The target is a Spo0B domain-containing protein.

Target sequence: MNRRDIYFKMKHDFANQLQLIDTYTQLGEHEKRDRLIQSVVMSFKDEQDFLKLPLNQTIDCYIRYKIEQHKFDFAFEIGTLSSAIGLYDRRVSSIFNDVFADAGHRIEEKGLITISIFETEAAFELLFVLTGRIMDKAIHPAITEMNQNLVEYEYEINKRGV

Starting nanobody, numbered sequentially along the chain: QVQLVESGGGVVQPGRSLRLSCAASGSVDSIIAMGWYRQAPGKQRELVASIHILLGKINYADSVKGRFTISRDNSKNTMYLQMNSLKPEDTAVYYCYARVVEPDDSRFLVLFMYWGQGTQVTVSS

Modelled complex:
């Protein structure tokens, strides 16, 4: 992957969103337009909350999958997190890679991975929900729920001194 | 599509409690998260609390942690915010929201955001 390809991919995705907003405006579909704008704005904020984390290796893993594969898109739900999550960067990166590789083998049509990261007093909790058409139902150690349209992966990273 | 209706706001003295409700209708099976934002006059909306529907995982803003409790009644598709030990700085319009996975017109799955109309909470000394 080179920098030129990254740049063109990002411009293309943004241009598509703007084109849809313009199309809805021209057609008088103001409710659809407003809903899409809110979704795009929230998606940028959610991704920015993730990108601000002290998780450089994990962020590199995410960007690689975002740019190089087309089987699923990403959404984030990042809770209030201390900077202590940075101590687990390699482990979080390994988890991301494991989930994204597994999810890529299960999806038939383009899907969505929703990534949630929360902190409790005792642990960091990571939840991945692959939504779409699931064609492979093989077992994976982290899967907590699976059906025709959903695969849920759960990981917990215990904090020392709990 | 999802519709959200809030209730339970009002005027209370500091130290008192209020309970907000948010009833969801429509495509409720596609909801993956629900929660509350608030907006004080002249300020941007800020997240107060959220609940991930599938696992029941809960997140709170630091400013309300230990005082507010979010919960959900799945049989009624209703979410609640119990607000204890209210302070004047909790004064705001509180908005229920839902995060919903739906296809857009391009047939891609997108995480959409739905909002209620808001309910006023006023904590006056």

All structures and binding effects described here are computed, not measured.

## Trial 1: position 112

With isoleucine in place of the binder's Phe112, in CDR3, predicted binding is weaker. The phenylalanine lies against Arg35 and Ser39 on a target helix, whereas the variant cannot be placed reliably. A shorter, branched side chain may be a poor substitute for the flat ring. The starting design stays.

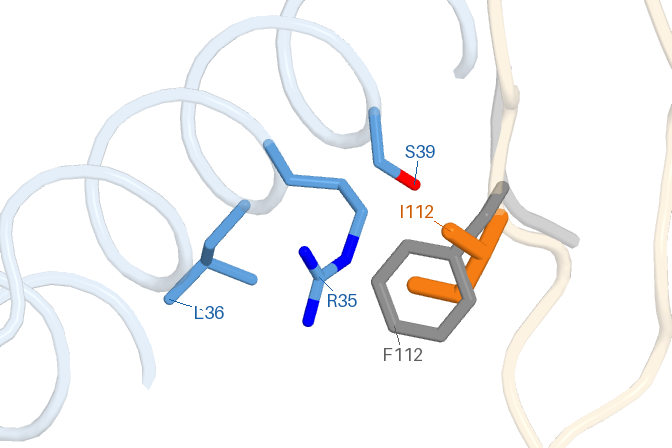
Isoleucine in place of Phe112 near target Arg35, Leu36 and Ser39, with the old side chain gray, the new one orange and target residues blue. Dashes in these pictures mark polar contacts in a single prediction; a bond that most other predictions lack is treated as absent in the text.

## Trial 2: position 114

Glycine in place of Tyr114, in CDR3, ranks worse and is dropped. The tyrosine both hydrogen-bonds to target Arg35 and rests against it. Glycine has no side chain to do either and may also loosen the loop, and the modelled complex becomes uncertain.

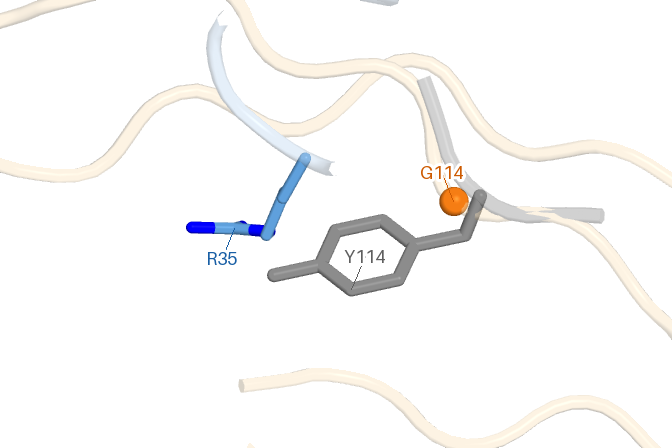
Glycine in place of Tyr114, with target Arg35.

## Trial 3: position 33

Serine in place of Ala33, in CDR1, greatly improves predicted binding. Alanine only grazes Glu77 on a target strand, while serine hydrogen-bonds to it. The likely benefit is a partner for the carboxylate at little cost in space, although contacts also shift elsewhere, including a new hydrogen bond from binder Arg107 to target Ser43. This becomes the best design so far.

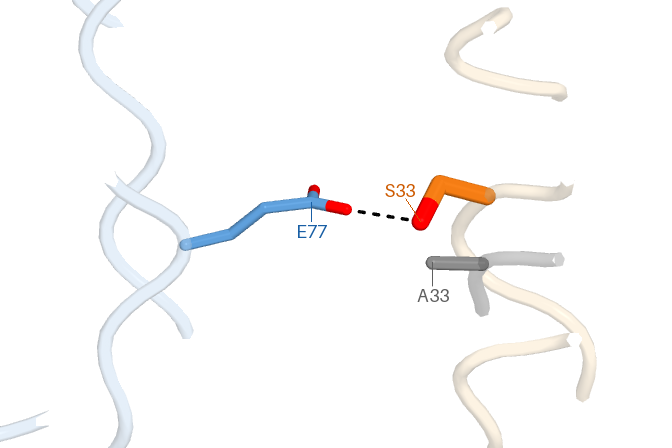
Serine in place of Ala33, with target Glu77.

## Trial 4: positions 57 and 112

Aspartate in place of Lys57 (CDR2), together with tyrosine in place of Phe112, ranks far worse. Lys57 forms salt bridges with target Glu125 and Glu154, and Phe112 touches target Arg35, Gln38 and Ser39. The variant has no dependable binding arrangement. Repulsion between aspartate and the glutamates is plausible, but this trial cannot separate the changes. Neither is kept.

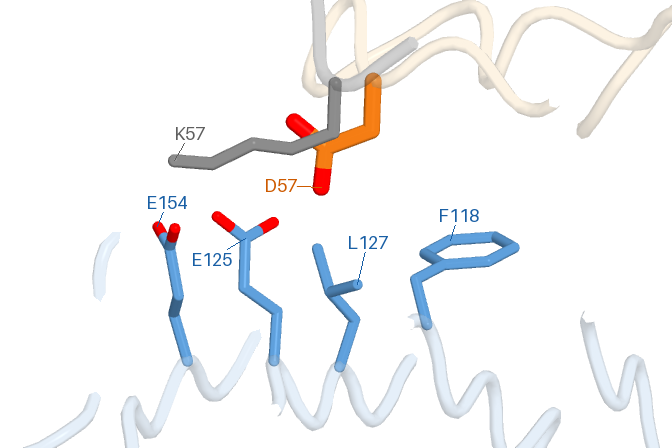
Aspartate in place of Lys57, with target Phe118, Glu125, Leu127 and Glu154.

## Trial 5: position 104

Phenylalanine in place of Asp104, in CDR3, reduces predicted binding. The aspartate's hydrogen bond to target Ser39 gives way to ring contacts with target Tyr24 and Leu36. Binder Arg107 also loses its bond to target Ser43. In this setting the new nonpolar contact apparently does not repay the losses, and Asp104 stays.

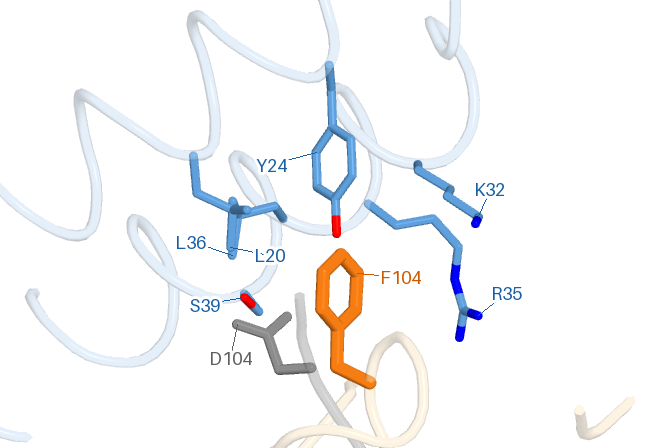
Phenylalanine in place of Asp104, with target Tyr24, Leu36 and Ser39 among the residues drawn.

## Trial 6: position 112

On its own, tyrosine in place of Phe112 is disfavored by the calculation and is not kept. The ring still meets target Arg35 and Ser39 but trades Gln38 for Leu36, and binder Glu102 loses its salt bridge to Arg35. The added hydroxyl gains no hydrogen bond to the target. The setback is smaller than in trial 4, suggesting that Asp57 adds harm there.

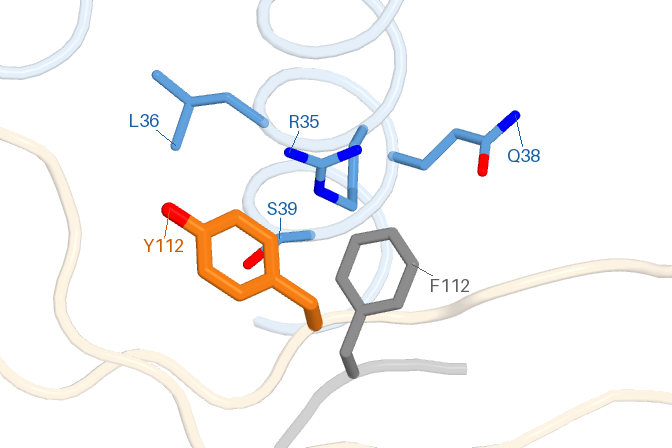
Tyrosine in place of Phe112, with target Arg35, Leu36, Gln38 and Ser39.

## Trial 7: position 109

Predicted binding is much weaker with histidine in place of Leu109, in CDR3. Leucine sits against target Gly111, Leu112 and Thr131. Histidine leaves them, touching target Gly132 and hydrogen-bonding to the backbone of target Lys110. These polar bonds seem a poor exchange for the leucine's fit, and the change is discarded.

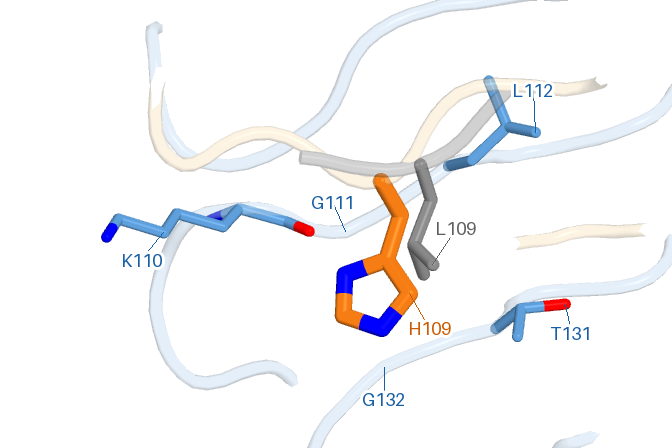
Histidine in place of Leu109, with target Lys110, Gly111, Leu112, Thr131 and Gly132.

## Trial 8: positions 54 and 102

The design with lysine in place of Leu54 (CDR2) and tryptophan in place of Glu102 (CDR3) ranks far worse and is set aside. Lysine gives up target Leu150, stays against Glu152 and gains a salt bridge to Glu145. Tryptophan loses the salt bridge to target Arg35 and finds no lasting contact. The whole binder also shifts on the target, and neither change can be singled out as the cause.

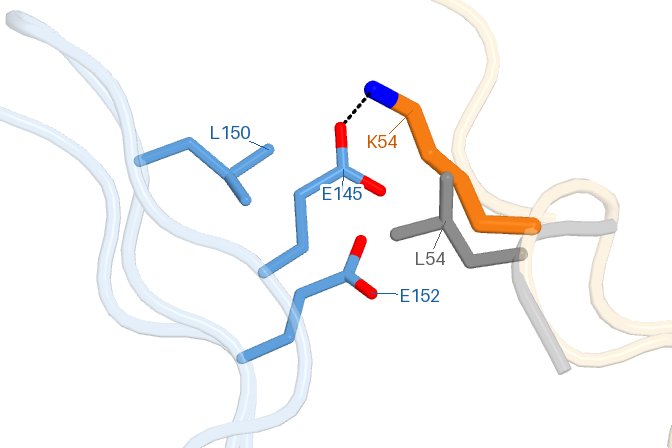
Lysine in place of Leu54, with target Glu145, Leu150 and Glu152.

## Trial 9: positions 55 and 109

Isoleucine in place of both Leu55 (CDR2) and Leu109 greatly reduces predicted binding. Ile55 keeps target Leu127 but loses Glu152 and Glu154. Ile109 keeps target Leu112 and Thr131, loses Gly111 and adds a backbone hydrogen bond with Lys110. Both positions remain hydrophobic, so branching close to the backbone may be the problem at either one. Both leucines stay.

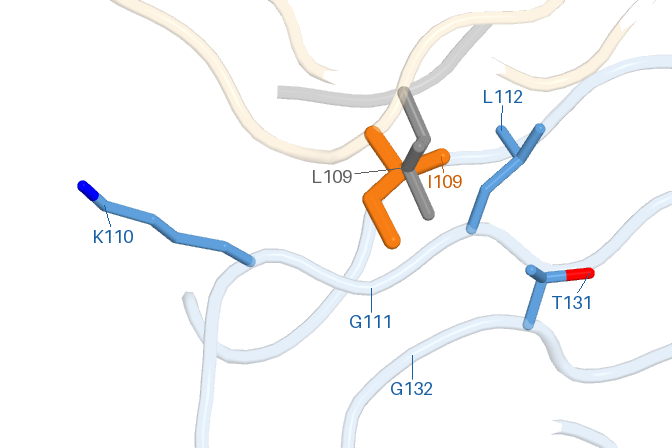
Isoleucine in place of Leu109, with target Lys110, Gly111, Leu112, Thr131 and Gly132.

## Trial 10: positions 54 and 105

Glycine in place of Leu54, paired with valine in place of Asp105 (CDR3), gives weaker predicted binding. Glycine loses target Leu150 and only brushes Glu152. Asp105 hydrogen-bonds to target Tyr24; valine lies against Thr23 and Tyr24 and bonds to the latter through its backbone. Binder Glu102 also loses its salt bridge to target Arg35. The cost could come from either change, and the pair is dropped.

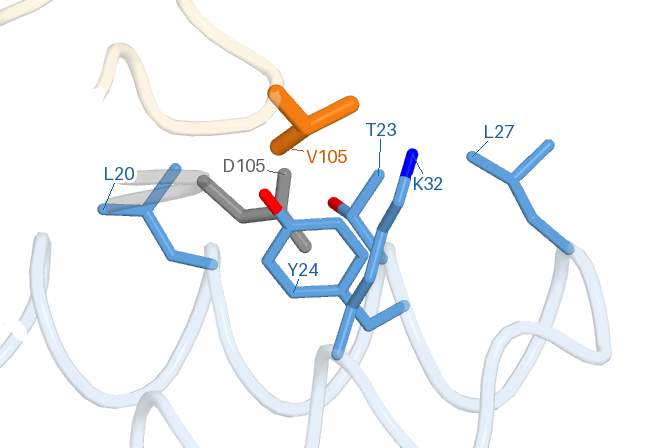
Valine in place of Asp105, with target Thr23, Tyr24 and Lys32 among the residues drawn.

## Trial 11: position 55

Alanine in place of Leu55 is favored by the calculation. Leucine touches target Leu127, Glu152 and Glu154, while alanine keeps Leu127 and forms a backbone hydrogen bond to Glu152. Binder Ile32 and Asn59 gain contacts with target Val129 and Phe118, respectively. A smaller side chain may let the loop settle better against the strands. The best design so far now carries Ser33 and Ala55.

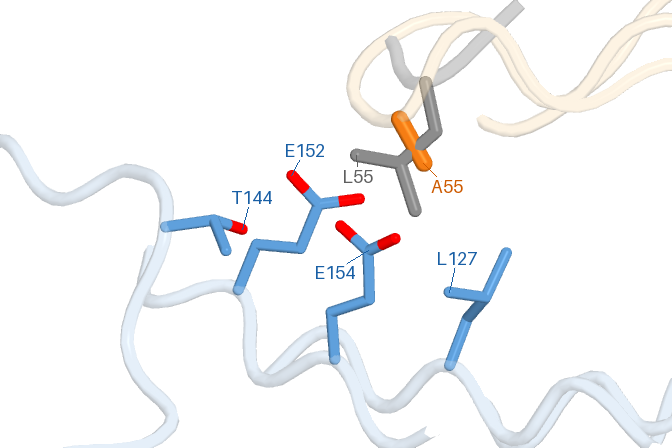
Alanine in place of Leu55, with target Leu127, Thr144, Glu152 and Glu154.

## Trial 12: positions 104 and 114

With glutamate in place of Asp104 and isoleucine in place of Tyr114, the design ranks worse. Asp104 now only skims target Leu36. The longer glutamate reaches target Leu20 and hydrogen-bonds to Tyr24, but binder Asp105 loses its hold on that tyrosine. Ile114 loses the hydrogen bond to target Arg35 and makes no stable contact. That echoes trial 2, though either change could be responsible, and neither is kept.

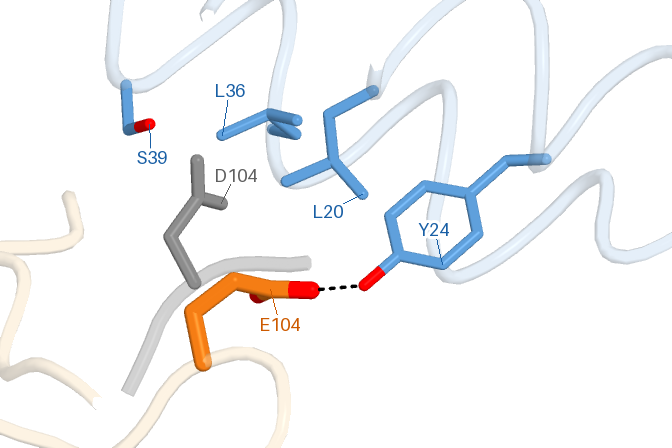
Glutamate in place of Asp104, with target Leu20, Tyr24, Leu36 and Ser39.

## Trial 13: positions 54 and 104

Combining glycine in place of Leu54 with phenylalanine in place of Asp104 improves predicted binding. Glycine gives up target Leu150 and only lightly meets Glu152 and Glu154. Phenylalanine turns a marginal contact with target Leu36 into packing against Tyr24, Lys32 and Leu36. Binder Asn59 also gains a hydrogen bond to the backbone of target Thr80.

Unlike in trial 5, the aspartate being replaced has no hydrogen bond to target Ser39, so there may be less to lose. This trial alone cannot divide the credit. Both changes join the best design so far.

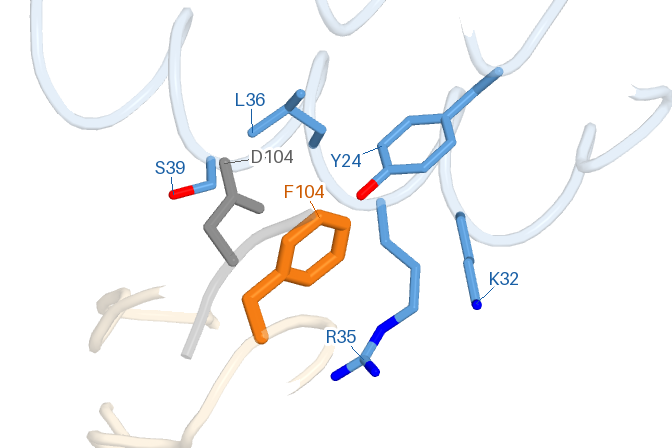
Phenylalanine in place of Asp104, with target Tyr24, Lys32, Arg35, Leu36 and Ser39.

## Trial 14: position 113

Predicted binding is essentially unchanged with isoleucine in place of Met113, in CDR3. Both side chains rest against target Met42, which suggests that this hydrophobic contact tolerates some variation in shape. Met113 is retained.

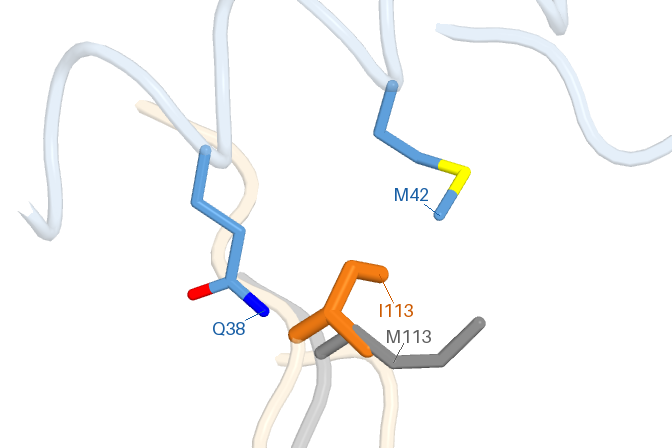
Isoleucine in place of Met113, with target Gln38 and Met42.

## Trial 15: positions 99 and 102

Phenylalanine in place of Arg99 and aspartate in place of Glu102, both in CDR3, are strongly disfavored as a pair. Arg99 forms salt bridges with target Asp46 and Glu77 and hydrogen-bonds to the backbone of Phe76, while Glu102 pairs with target Arg35. The variant's position on the target is unresolved. Phenylalanine cannot supply arginine's polar bonds, and aspartate may be too short to reach Arg35. Neither change is kept.

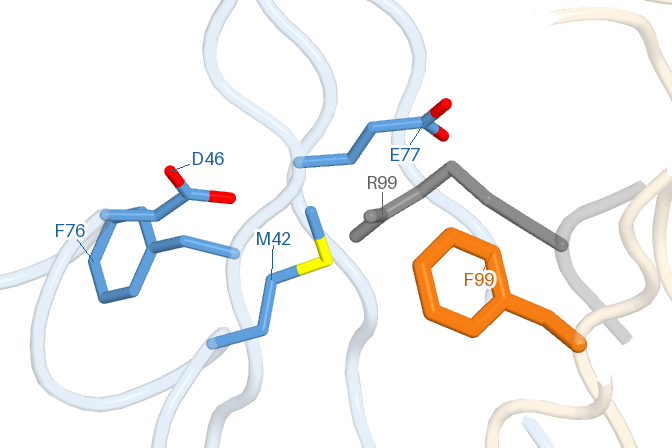
Phenylalanine in place of Arg99, with target Met42, Asp46, Phe76 and Glu77.

## Trial 16: position 107

Tyrosine in place of Arg107, in CDR3, ranks about the same. By now the arginine only glances off target Leu20, and tyrosine makes no persistent contact. The position appears to contribute little in this design, and Arg107 stays.

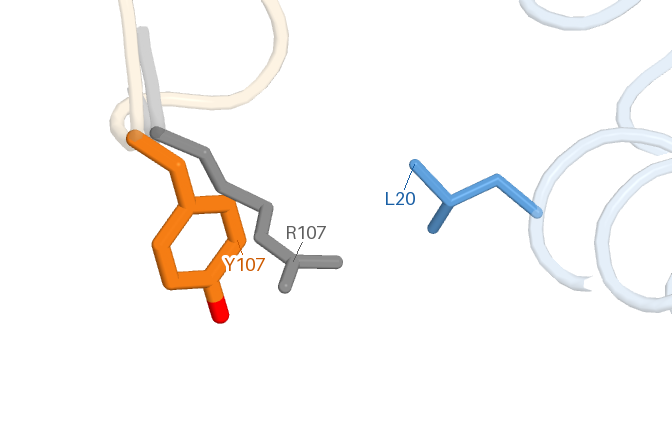
Tyrosine in place of Arg107, with target Leu20.

## Trial 17: position 104

Aspartate in place of Phe104 weakens predicted binding. It restores the hydrogen bond to target Ser39 but gives up the ring's contacts with Tyr24, Lys32 and Leu36, and binder Asn59 loses its bond to target Thr80. This reversal isolates position 104: phenylalanine is favored alongside Gly54 and Ala55, although it is disfavored alongside the original leucines. The contacts do not fully explain that dependence. Phe104 stays.

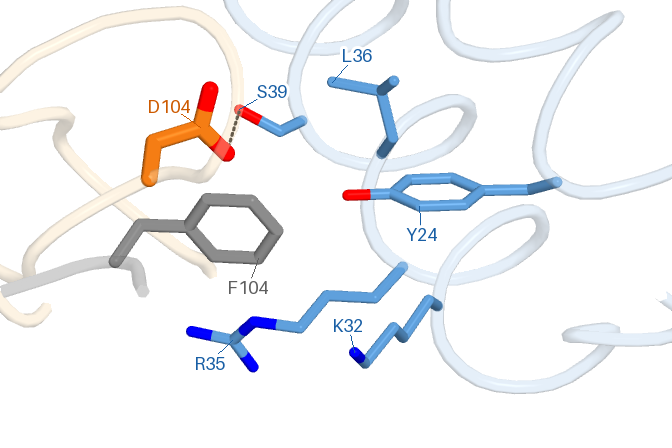
Aspartate in place of Phe104, with target Tyr24, Lys32, Arg35, Leu36 and Ser39.

## Trial 18: positions 99 and 101

Predicted binding is greatly reduced by glycine in place of Arg99 together with leucine in place of Val101, also in CDR3. Glycine removes the side chain that links target Asp46, Phe76 and Glu77, and leucine adds bulk where valine meets target Leu112 and Thr131. No trustworthy model of the complex results, and both changes are dropped. Losing Arg99 is common to this trial and trial 15, making it a likely but unisolated cause.

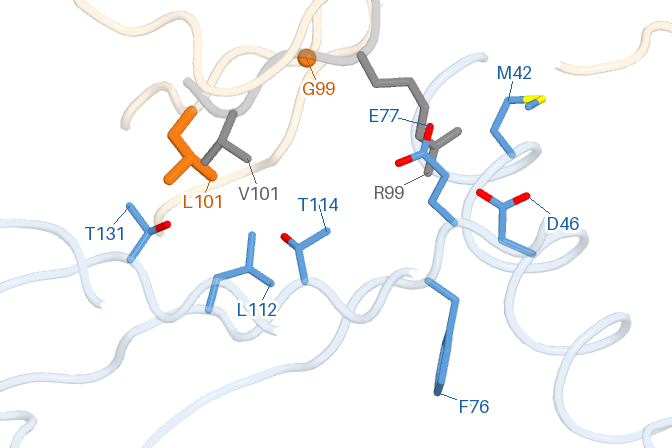
Glycine in place of Arg99 and leucine in place of Val101, with target Asp46, Phe76, Glu77, Leu112 and Thr131 among the residues drawn.

## The final design

The best design overall comes from trial 13 and carries Ser33, Gly54, Ala55 and Phe104. It ranks far better than the start, and its interface is predicted with confidence.

Final sequence: QVQLVESGGGVVQPGRSLRLSCAASGSVDSIISMGWYRQAPGKQRELVASIHIGAGKINYADSVKGRFTISRDNSKNTMYLQMNSLKPEDTAVYYCYARVVEPFDSRFLVLFMYWGQGTQVTVSS

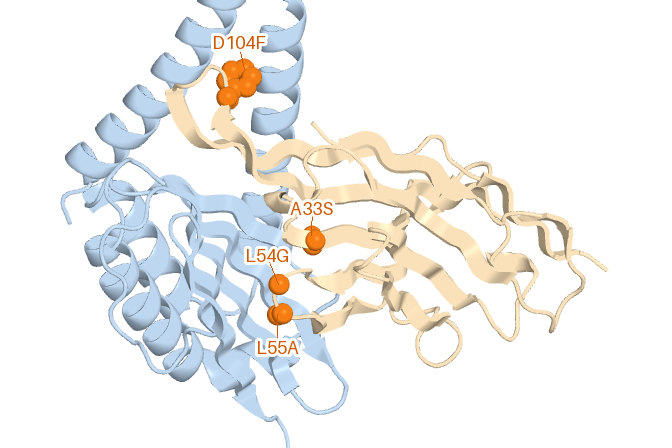
The whole final complex, with the target pale blue, the binder pale orange and the side chains that differ from the start as orange spheres.

## What the target wants

At the target's acidic residues, the predictions favor hydrogen-bond donors and positive charge. The clearest case is binder Ser33, a small donor facing target Glu77. Binder Arg99 bridges target Asp46 and Glu77, and binder Lys57 pairs with target Glu125; both look worth keeping, though they are replaced only alongside other changes.

Along the target's helices, the calculations favor aromatic rings: phenylalanine at binder position 112 and tyrosine at 114, both beside target Arg35. Phenylalanine at 104, against target Tyr24, Lys32 and Leu36, is favored once binder positions 54 and 55 are small. The binder's acidic Glu102 and Asp105 complement target Arg35 and Lys32, though neither is tested alone.

On the strands and adjoining loops, the predictions favor alanine at binder position 55 against target Leu127, and leucine at 109 against target Leu112 and Thr131. Gly54 is part of the best design, but its own benefit is unproven. Positions 107 and 113 each tolerate the replacement tried.

The calculations argue against isoleucine or tyrosine at 112, glycine at 114 and histidine at 109. Less certainly, they argue against negative charge at 57, removing Arg99, and isoleucine at 55 or 109. A new hydrogen bond or salt bridge is no guarantee of stronger predicted binding when it displaces a contact that already fits.